# Mutating a minibinder against a Desulfovibrionaceae toxin

Our target was a toxin from Desulfovibrionaceae, or possibly one domain of it: MTPEQLANSYLAALWDGILPVNPIKFANAIGLQVIPEESLQGCNRSGEYREGVIAFNPGHHSNRTRFTVAHELGHHALQHGPSARETHSFGYSWKEQQANEFAASLIMPREAITQLLSEGVTNLNDMARSFGVSPRAMEIRLERLGYL

We started from this 68-residue minibinder: MYPMAERLARFLAKMLPTREFKRDFFRRFREALARAEREGWTEEQLMEEAHRLLAEAMPAWGEDMAAS

Folding the sequences together gives this model.
């Protein structure tokens, strides 16, 4: 099952259809706690996944928090477990690729992009605002999907 | 002189989301290949470097996705 297929299964089961997608609701629905963790702010980290918990940096913008929570949820949904701290292995790169793809697919669903385009929302900044992501994130997603 | 490392680099680049990320990865890999030729690296050493370059690209992609 690809990360996008898994994200789609979460959307099908749990999403209320309202943009922007709120990944905290998905994490809570499957029994994960999502908590602000001030120690992340002190070391300027975005988030952390650990057993039963997704922690996020309360000092970050909501767009960053949205992606960060989705990314950490991806590690859980893909059953990555405690990943190696070694950042030069194929295993690390694979898990991060999978979590990024899951997160992008969850917060910028392919079907929602198609729907916005059909409604005439084609300006990158307007589309990004609808999803609660940066224009850069939206651009990466659109190219990934073949629209750019 | 490094056919397996070059094959590995092409395979690894498929994990990156856009042409821009792929081009940057290949640029860095070419720089590493030039160093490997000058310094007489083994195929394994250049393959390890390809993995490091990919691993560095993952946080960069994540940061772009998370930017506000």
């Amino acid at each position: 099952m690809t990360p996008e297929q898994l994200a789609n299964s979460y959307l099908a089961a749990l999403w209320d259809g309202i943009l922007p997608v709120n990944p905290i609701k998905f994490a809570n629905a499957i029994g994960l706690q999502v908590i602000p963790e001030e120690s992340l702010q002190g070391c300027n980290r975005s988030g952390e996944y650990r057993e039963g918990v997704i922690a996020f940096n309360p000092g970050h913008h909501s767009n960053r928090t949205r992606f960060t929570v989705a990314h950490e949820l991806g590690h859980h949904a893909l059953q990555h477990g405690p990943s190696a701290r070694e950042t030069h292995s194929f295993g690390y790169s694979w898990k991060e690729q999978q979590a990024n793809e899951f997160a992008a697919s969850l917060i910028m669903p392919r079907e929602a992009i198609t729907q916005l385009l059909s409604e005439g929302v084609t300006n990158l900044n307007d589309m990004a605002r609808s999803f609660g992501v940066s224009p850069r994130a939206m651009e990466i997603r659109l190219e990934r999907l073949g629209y750019l | 002189m490094y056919p397996m490392a070059e094959r590995l680099a092409r395979f690894l680049a498929k994990m990156l989301p856009t042409r821009e990320f792929k081009r940057d990865f290949f640029r860095r890999f070419r720089e590493a290949l030039a160093r490997a030729e000058r310094e007489g690296w083994t195929e394994e050493q250049l393959m390890e470097e390809a993995h490091r370059l990919l691993a560095e690209a993952m946080p960069a992609w994540g940061e772009d996705m998370a930017a506000s």

Let's walk around the site. The binder's first helix lay against target Phe90, and the following loop reached target Ile140 and Glu143. Its third helix ran past target Tyr92 and Ser93, ending near target Phe67, Arg64 and Arg136. Every structure, and every verdict on binding, came from computation rather than measurement.

## 1. A66F

The A66F variant was predicted to bind far less tightly than the running best, here the starting design. Binder Ala66 had nestled against target Arg64 and Phe67, and with phenylalanine no reliable pose emerged. The ring probably needed more room than it had.

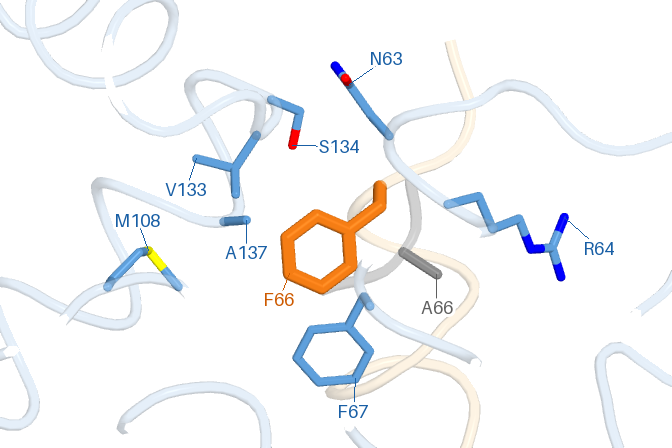
A66F, with the old side chain gray, the new one orange, and target residues, including Arg64 and Phe67, blue. Only one of the repeated predictions is pictured each time, with dashes for its possible hydrogen bonds; the text counts only contacts that most of the models share.

## 2. A67L

Bearing A67L, the binder was predicted to bind more strongly. In the binder's tail, Ala67 had only grazed target Asn63, Arg64 and Ser134. Leucine rested against target Arg136, plausibly covering the hydrocarbon part of that long side chain. We carried it forward.

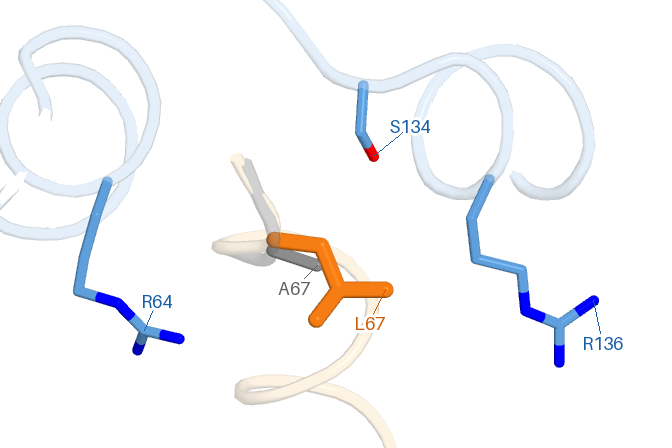
A67L beside target Arg64, Ser134 and Arg136.

## 3. S68R

Computed affinity decreased following S68R, with the running best as reference. Both residues touched target His61, but arginine lacked serine's backbone hydrogen bond to target Asn63, which may explain the drop. Serine stayed.

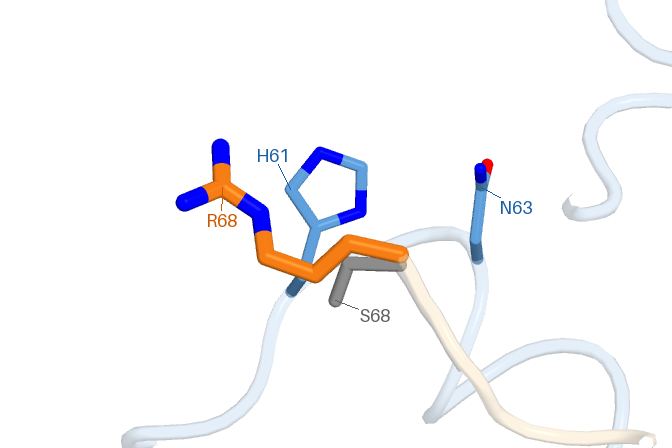
S68R with target His61 and Asn63.

## 4. D64I/A66S

D64I/A66S was expected to lower affinity sharply, and was dropped. Binder Ile64 gave up aspartate's salt bridge to target Arg136, while gaining contact with target Ala137 and Ile140 and a backbone hydrogen bond to Ser134. Binder Ser66 lost alanine's snug fit.

Elsewhere, binder Trp61 gained hydrophobic contacts, but binder Arg19 lost its salt bridge to target Glu143, and binder Ala55 its hold on target Tyr92 and Ser93. We could not divide the blame between the mutations.

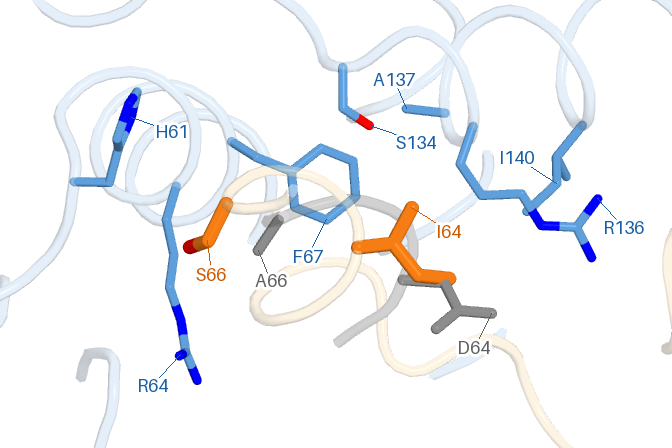
D64I/A66S amid target Arg64, Phe67, Ser134, Arg136 and Ile140.

## 5. T18I

The T18I variant was modelled as binding far less tightly than the running best. This loop position touched target Ile140 and Glu143 either way, so local contacts did not explain it, although the binder's Ala55 lost its backbone hydrogen bond to target Ser93. Threonine stayed.

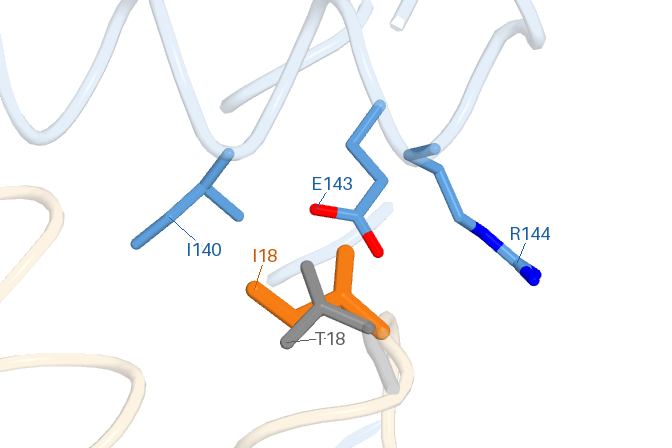
T18I near target Ile140, Glu143 and Arg144.

## 6. M65I

With M65I, the binder was predicted to bind much less strongly. Binder Met65 had filled a hydrophobic patch of target Phe67, Ala104, Ala137 and Ile140, and the variant could not be placed with confidence. Isoleucine, shorter and branched near the backbone, probably lacked the reach and flexibility of methionine, which we kept.

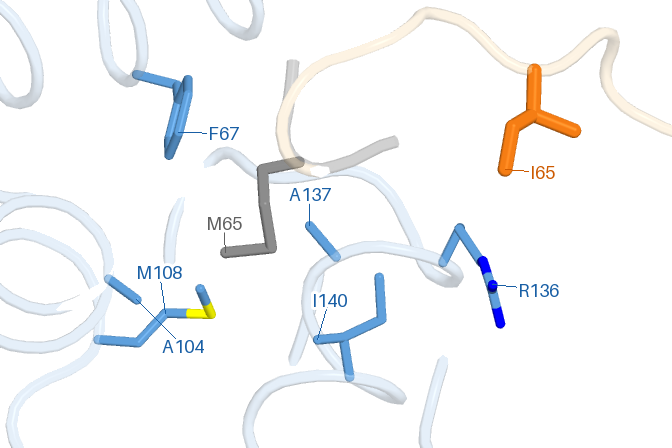
M65I laid onto the earlier design's pose, with target Phe67, Ala104, Ala137 and Ile140.

## 7. E63Q

Predicted affinity fell steeply following E63Q. Binder Glu63 had formed a salt bridge with target Arg64, and glutamine left the pose uncertain. These side chains are nearly the same size, so the missing charge was the likely cause. Glutamate stayed.

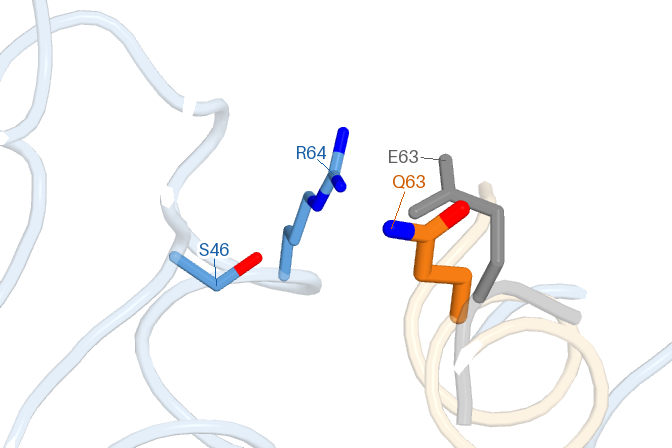
E63Q with target Ser46 and Arg64.

## 8. L67H

L67H was expected to lower affinity greatly. Binder Leu67 had leaned on target Arg136, whereas histidine gave no dependable complex. A rigid, polar ring was perhaps a poor substitute for leucine's hydrocarbon surface, and leucine remained.

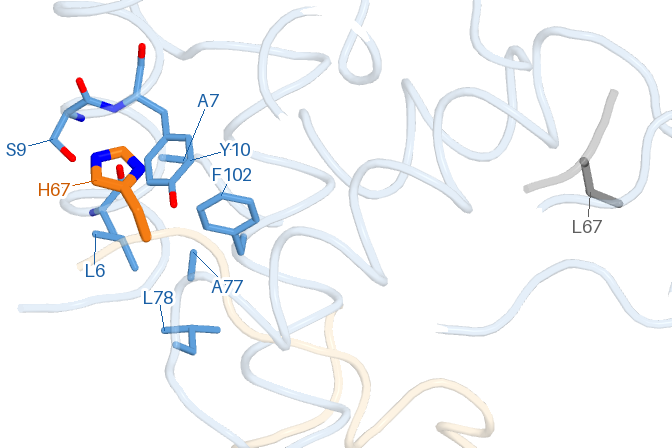
L67H laid onto the earlier design's pose, with target residues including Leu6, Tyr10, Leu78 and Phe102.

## 9. F11L/L67I

The F11L/L67I variant was predicted to bind less tightly than the running best. Binder position 11 lost contact with target Phe90. Binder Ile67 still touched target Arg136 and added packing and a backbone hydrogen bond with Ser134, but binder Ser68 lost its bond to target Asn63. Either mutation could have been responsible, and neither was kept.

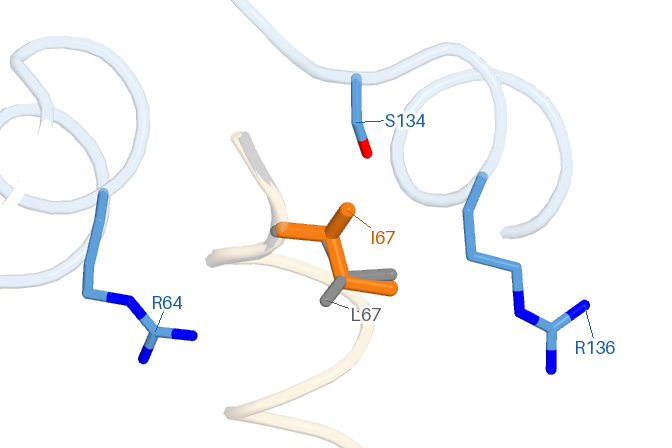
L67I beside target Arg64, Ser134 and Arg136.

## 10. L54I

Bearing L54I, the binder bound with about the same computed strength. In the third helix, Leu54 had pressed against target Ser93, which isoleucine merely brushed. Binder Met58 gained a backbone hydrogen bond to target Asn100, perhaps compensating. Leucine stayed.

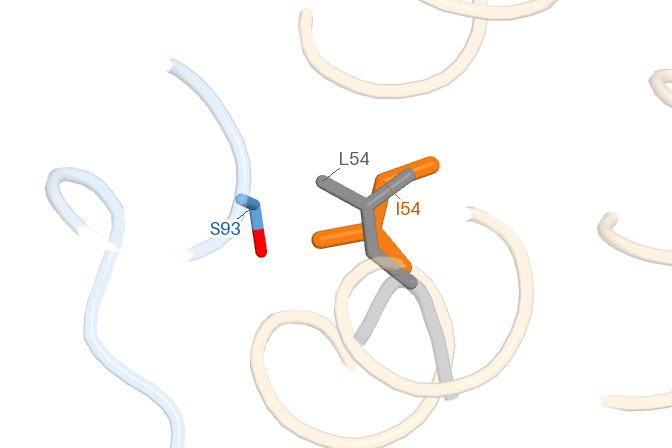
L54I next to target Ser93.

## 11. D64Y

Modelled affinity dropped sharply following D64Y. Binder Asp64 had lain against target Arg136 in a salt bridge, and tyrosine yielded no trustworthy pose. Lost charge, added bulk or both could account for that. We retained aspartate.

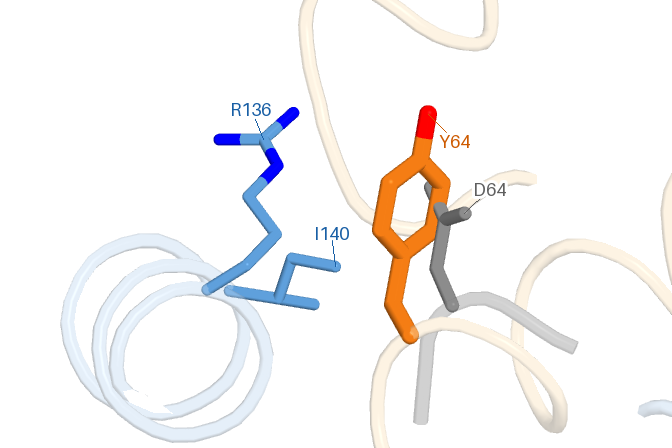
D64Y with target Arg136 and Ile140.

## 12. A66D

A66D was expected to weaken binding severely. You might imagine aspartate pairing with target Arg64, but no convincing complex formed. Binder Ala66 had also touched target Phe67, so this spot seemed to suit a small, nonpolar residue. Alanine stayed.

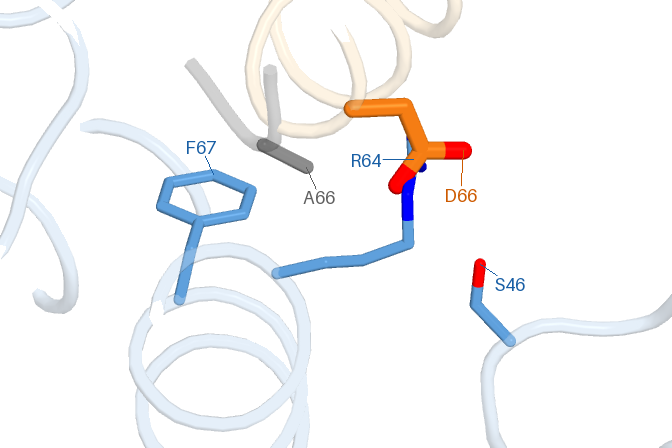
A66D laid onto the earlier design's pose, with target Ser46, Arg64 and Phe67.

## 13. E63D

The E63D variant was predicted to bind far less tightly than the running best. Aspartate kept the charge but, one carbon shorter, scarcely reached target Arg64, and the salt bridge disappeared. Together with E63Q, this suggested that both charge and length mattered, and glutamate remained.

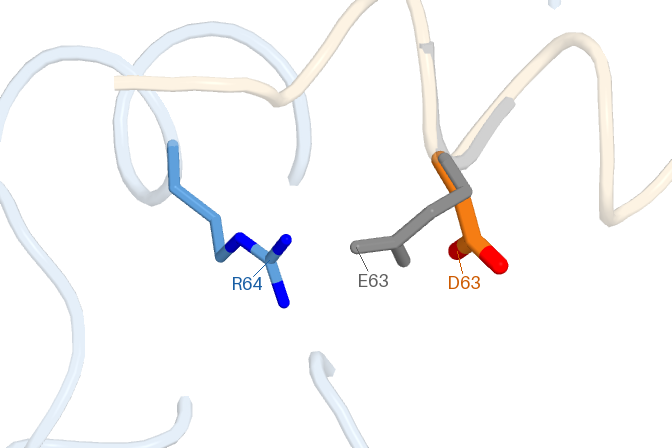
E63D beside target Arg64.

## 14. D64E

With D64E, the binder was predicted to bind less strongly. Glutamate preserved the packing and salt bridge with target Arg136, and binder Met58 even gained a backbone hydrogen bond to target Asn100. The contacts therefore left the loss unexplained. Aspartate stayed.

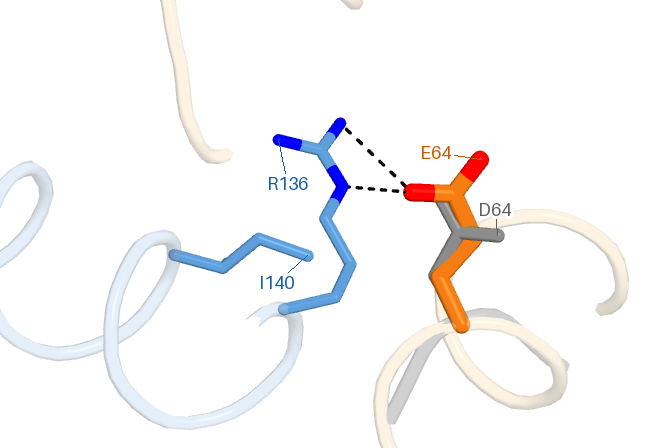
D64E near target Arg136 and Ile140.

## 15. P59D

Computed affinity increased over the running best following P59D. Binder Pro59 had hardly met target Tyr92, whereas aspartate hydrogen-bonded to it. Removing proline may also have steadied the third helix. The gains apparently outweighed any repulsion from nearby target Glu96, and we carried P59D forward alongside A67L.

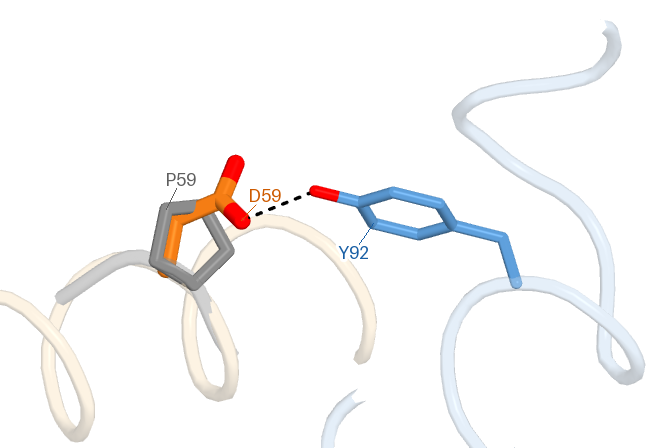
P59D with target Tyr92.

## 16. E43L/H51N

E43L/H51N was expected to raise affinity, and both joined the running best. Binder His51 had touched target Phe90, and asparagine touched Ser89 as well. Binder Leu54 also settled against target Phe90, and binder Asp59 against target Tyr92. Binder position 43 made no lasting target contact before or after, but could have acted through the fold, so neither mutation earned sole credit.

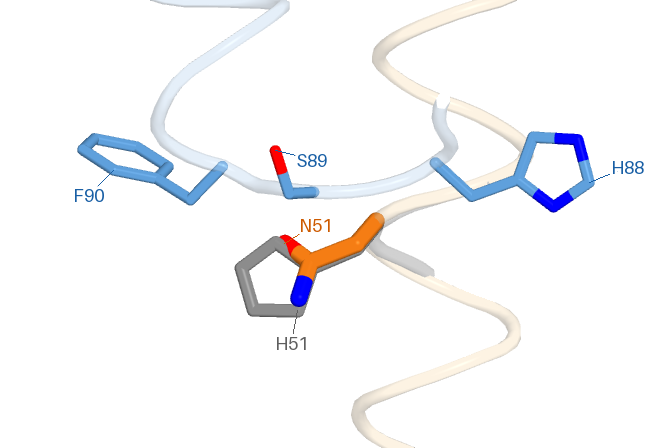
H51N beside target His88, Ser89 and Phe90.

## 17. F11R

The F11R variant was predicted to bind about as well as the running best. Arginine gave up phenylalanine's contact with target Phe90, which thus seemed dispensable here, perhaps because other binder residues covered that ring. Phenylalanine stayed.

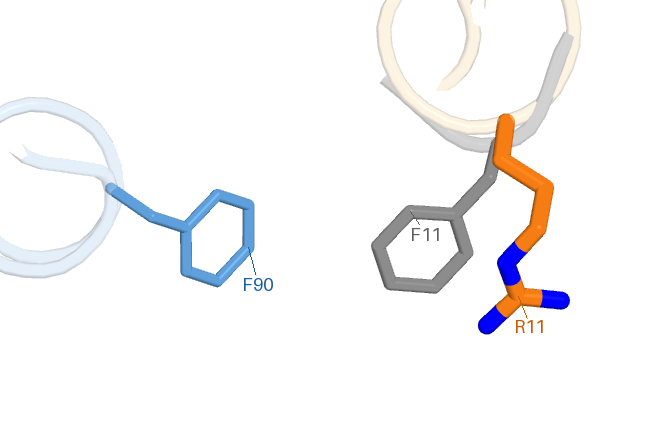
F11R with target Phe90.

## 18. N51S

Bearing N51S, the binder bound with roughly unchanged predicted strength. Serine still touched target Phe90 and traded contact with Ser89 for a hydrogen bond to the target's His88 backbone. Binder Met47 met target Phe90 as binder Phe11 and Met15 left it, and binder Ala55 reached target His88. These exchanges apparently balanced, and asparagine stayed.

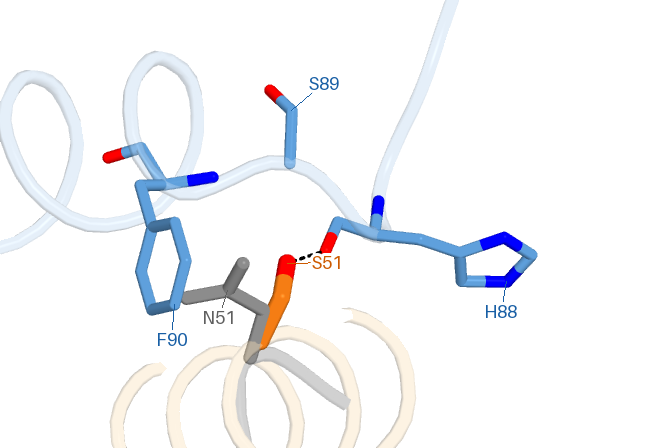
N51S near target His88, Ser89 and Phe90.

## What this target wanted

The overall best was design 16, carrying E43L/H51N/P59D/A67L, with a confidently modelled interface and far better predicted binding than the start: MYPMAERLARFLAKMLPTREFKRDFFRRFREALARAEREGWTLEQLMEEANRLLAEAMDAWGEDMALS

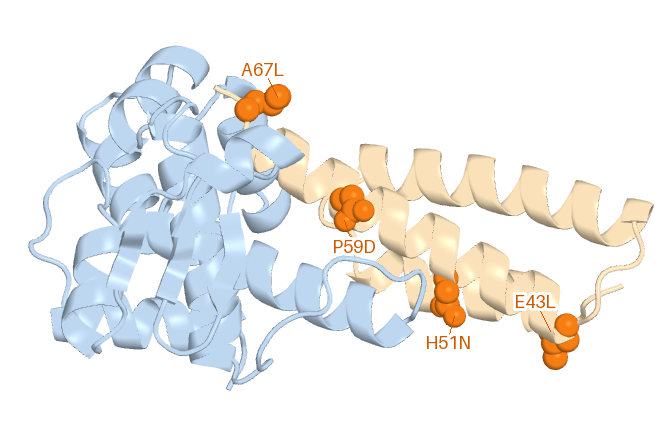
The whole final complex, with the target pale blue, the binder pale orange, and side chains that differ from the start as orange spheres.

So what should you take away? The predictions favored a closely fitted end to the binder's third helix: Glu63 long enough to reach target Arg64, Asp64 paired with target Arg136, flexible Met65 on the hydrophobic patch, and small Ala66. In the tail, they favored Leu67 against target Arg136 and Ser68 beside target Asn63. They also preferred threonine to isoleucine at binder position 18.

Farther back along the third helix, the predictions favored Asp59 hydrogen-bonding to target Tyr92, and binder Leu43 and Asn51 as a pair. Binder positions 11, 51 and 54 each tolerated a substitution.

They argued against bulk or negative charge at binder position 66, isoleucine at 65, histidine at 67, arginine at 68, and removing or resizing the acids at 63 and 64. Around those acids and the methionine, even conservative swaps cost predicted affinity.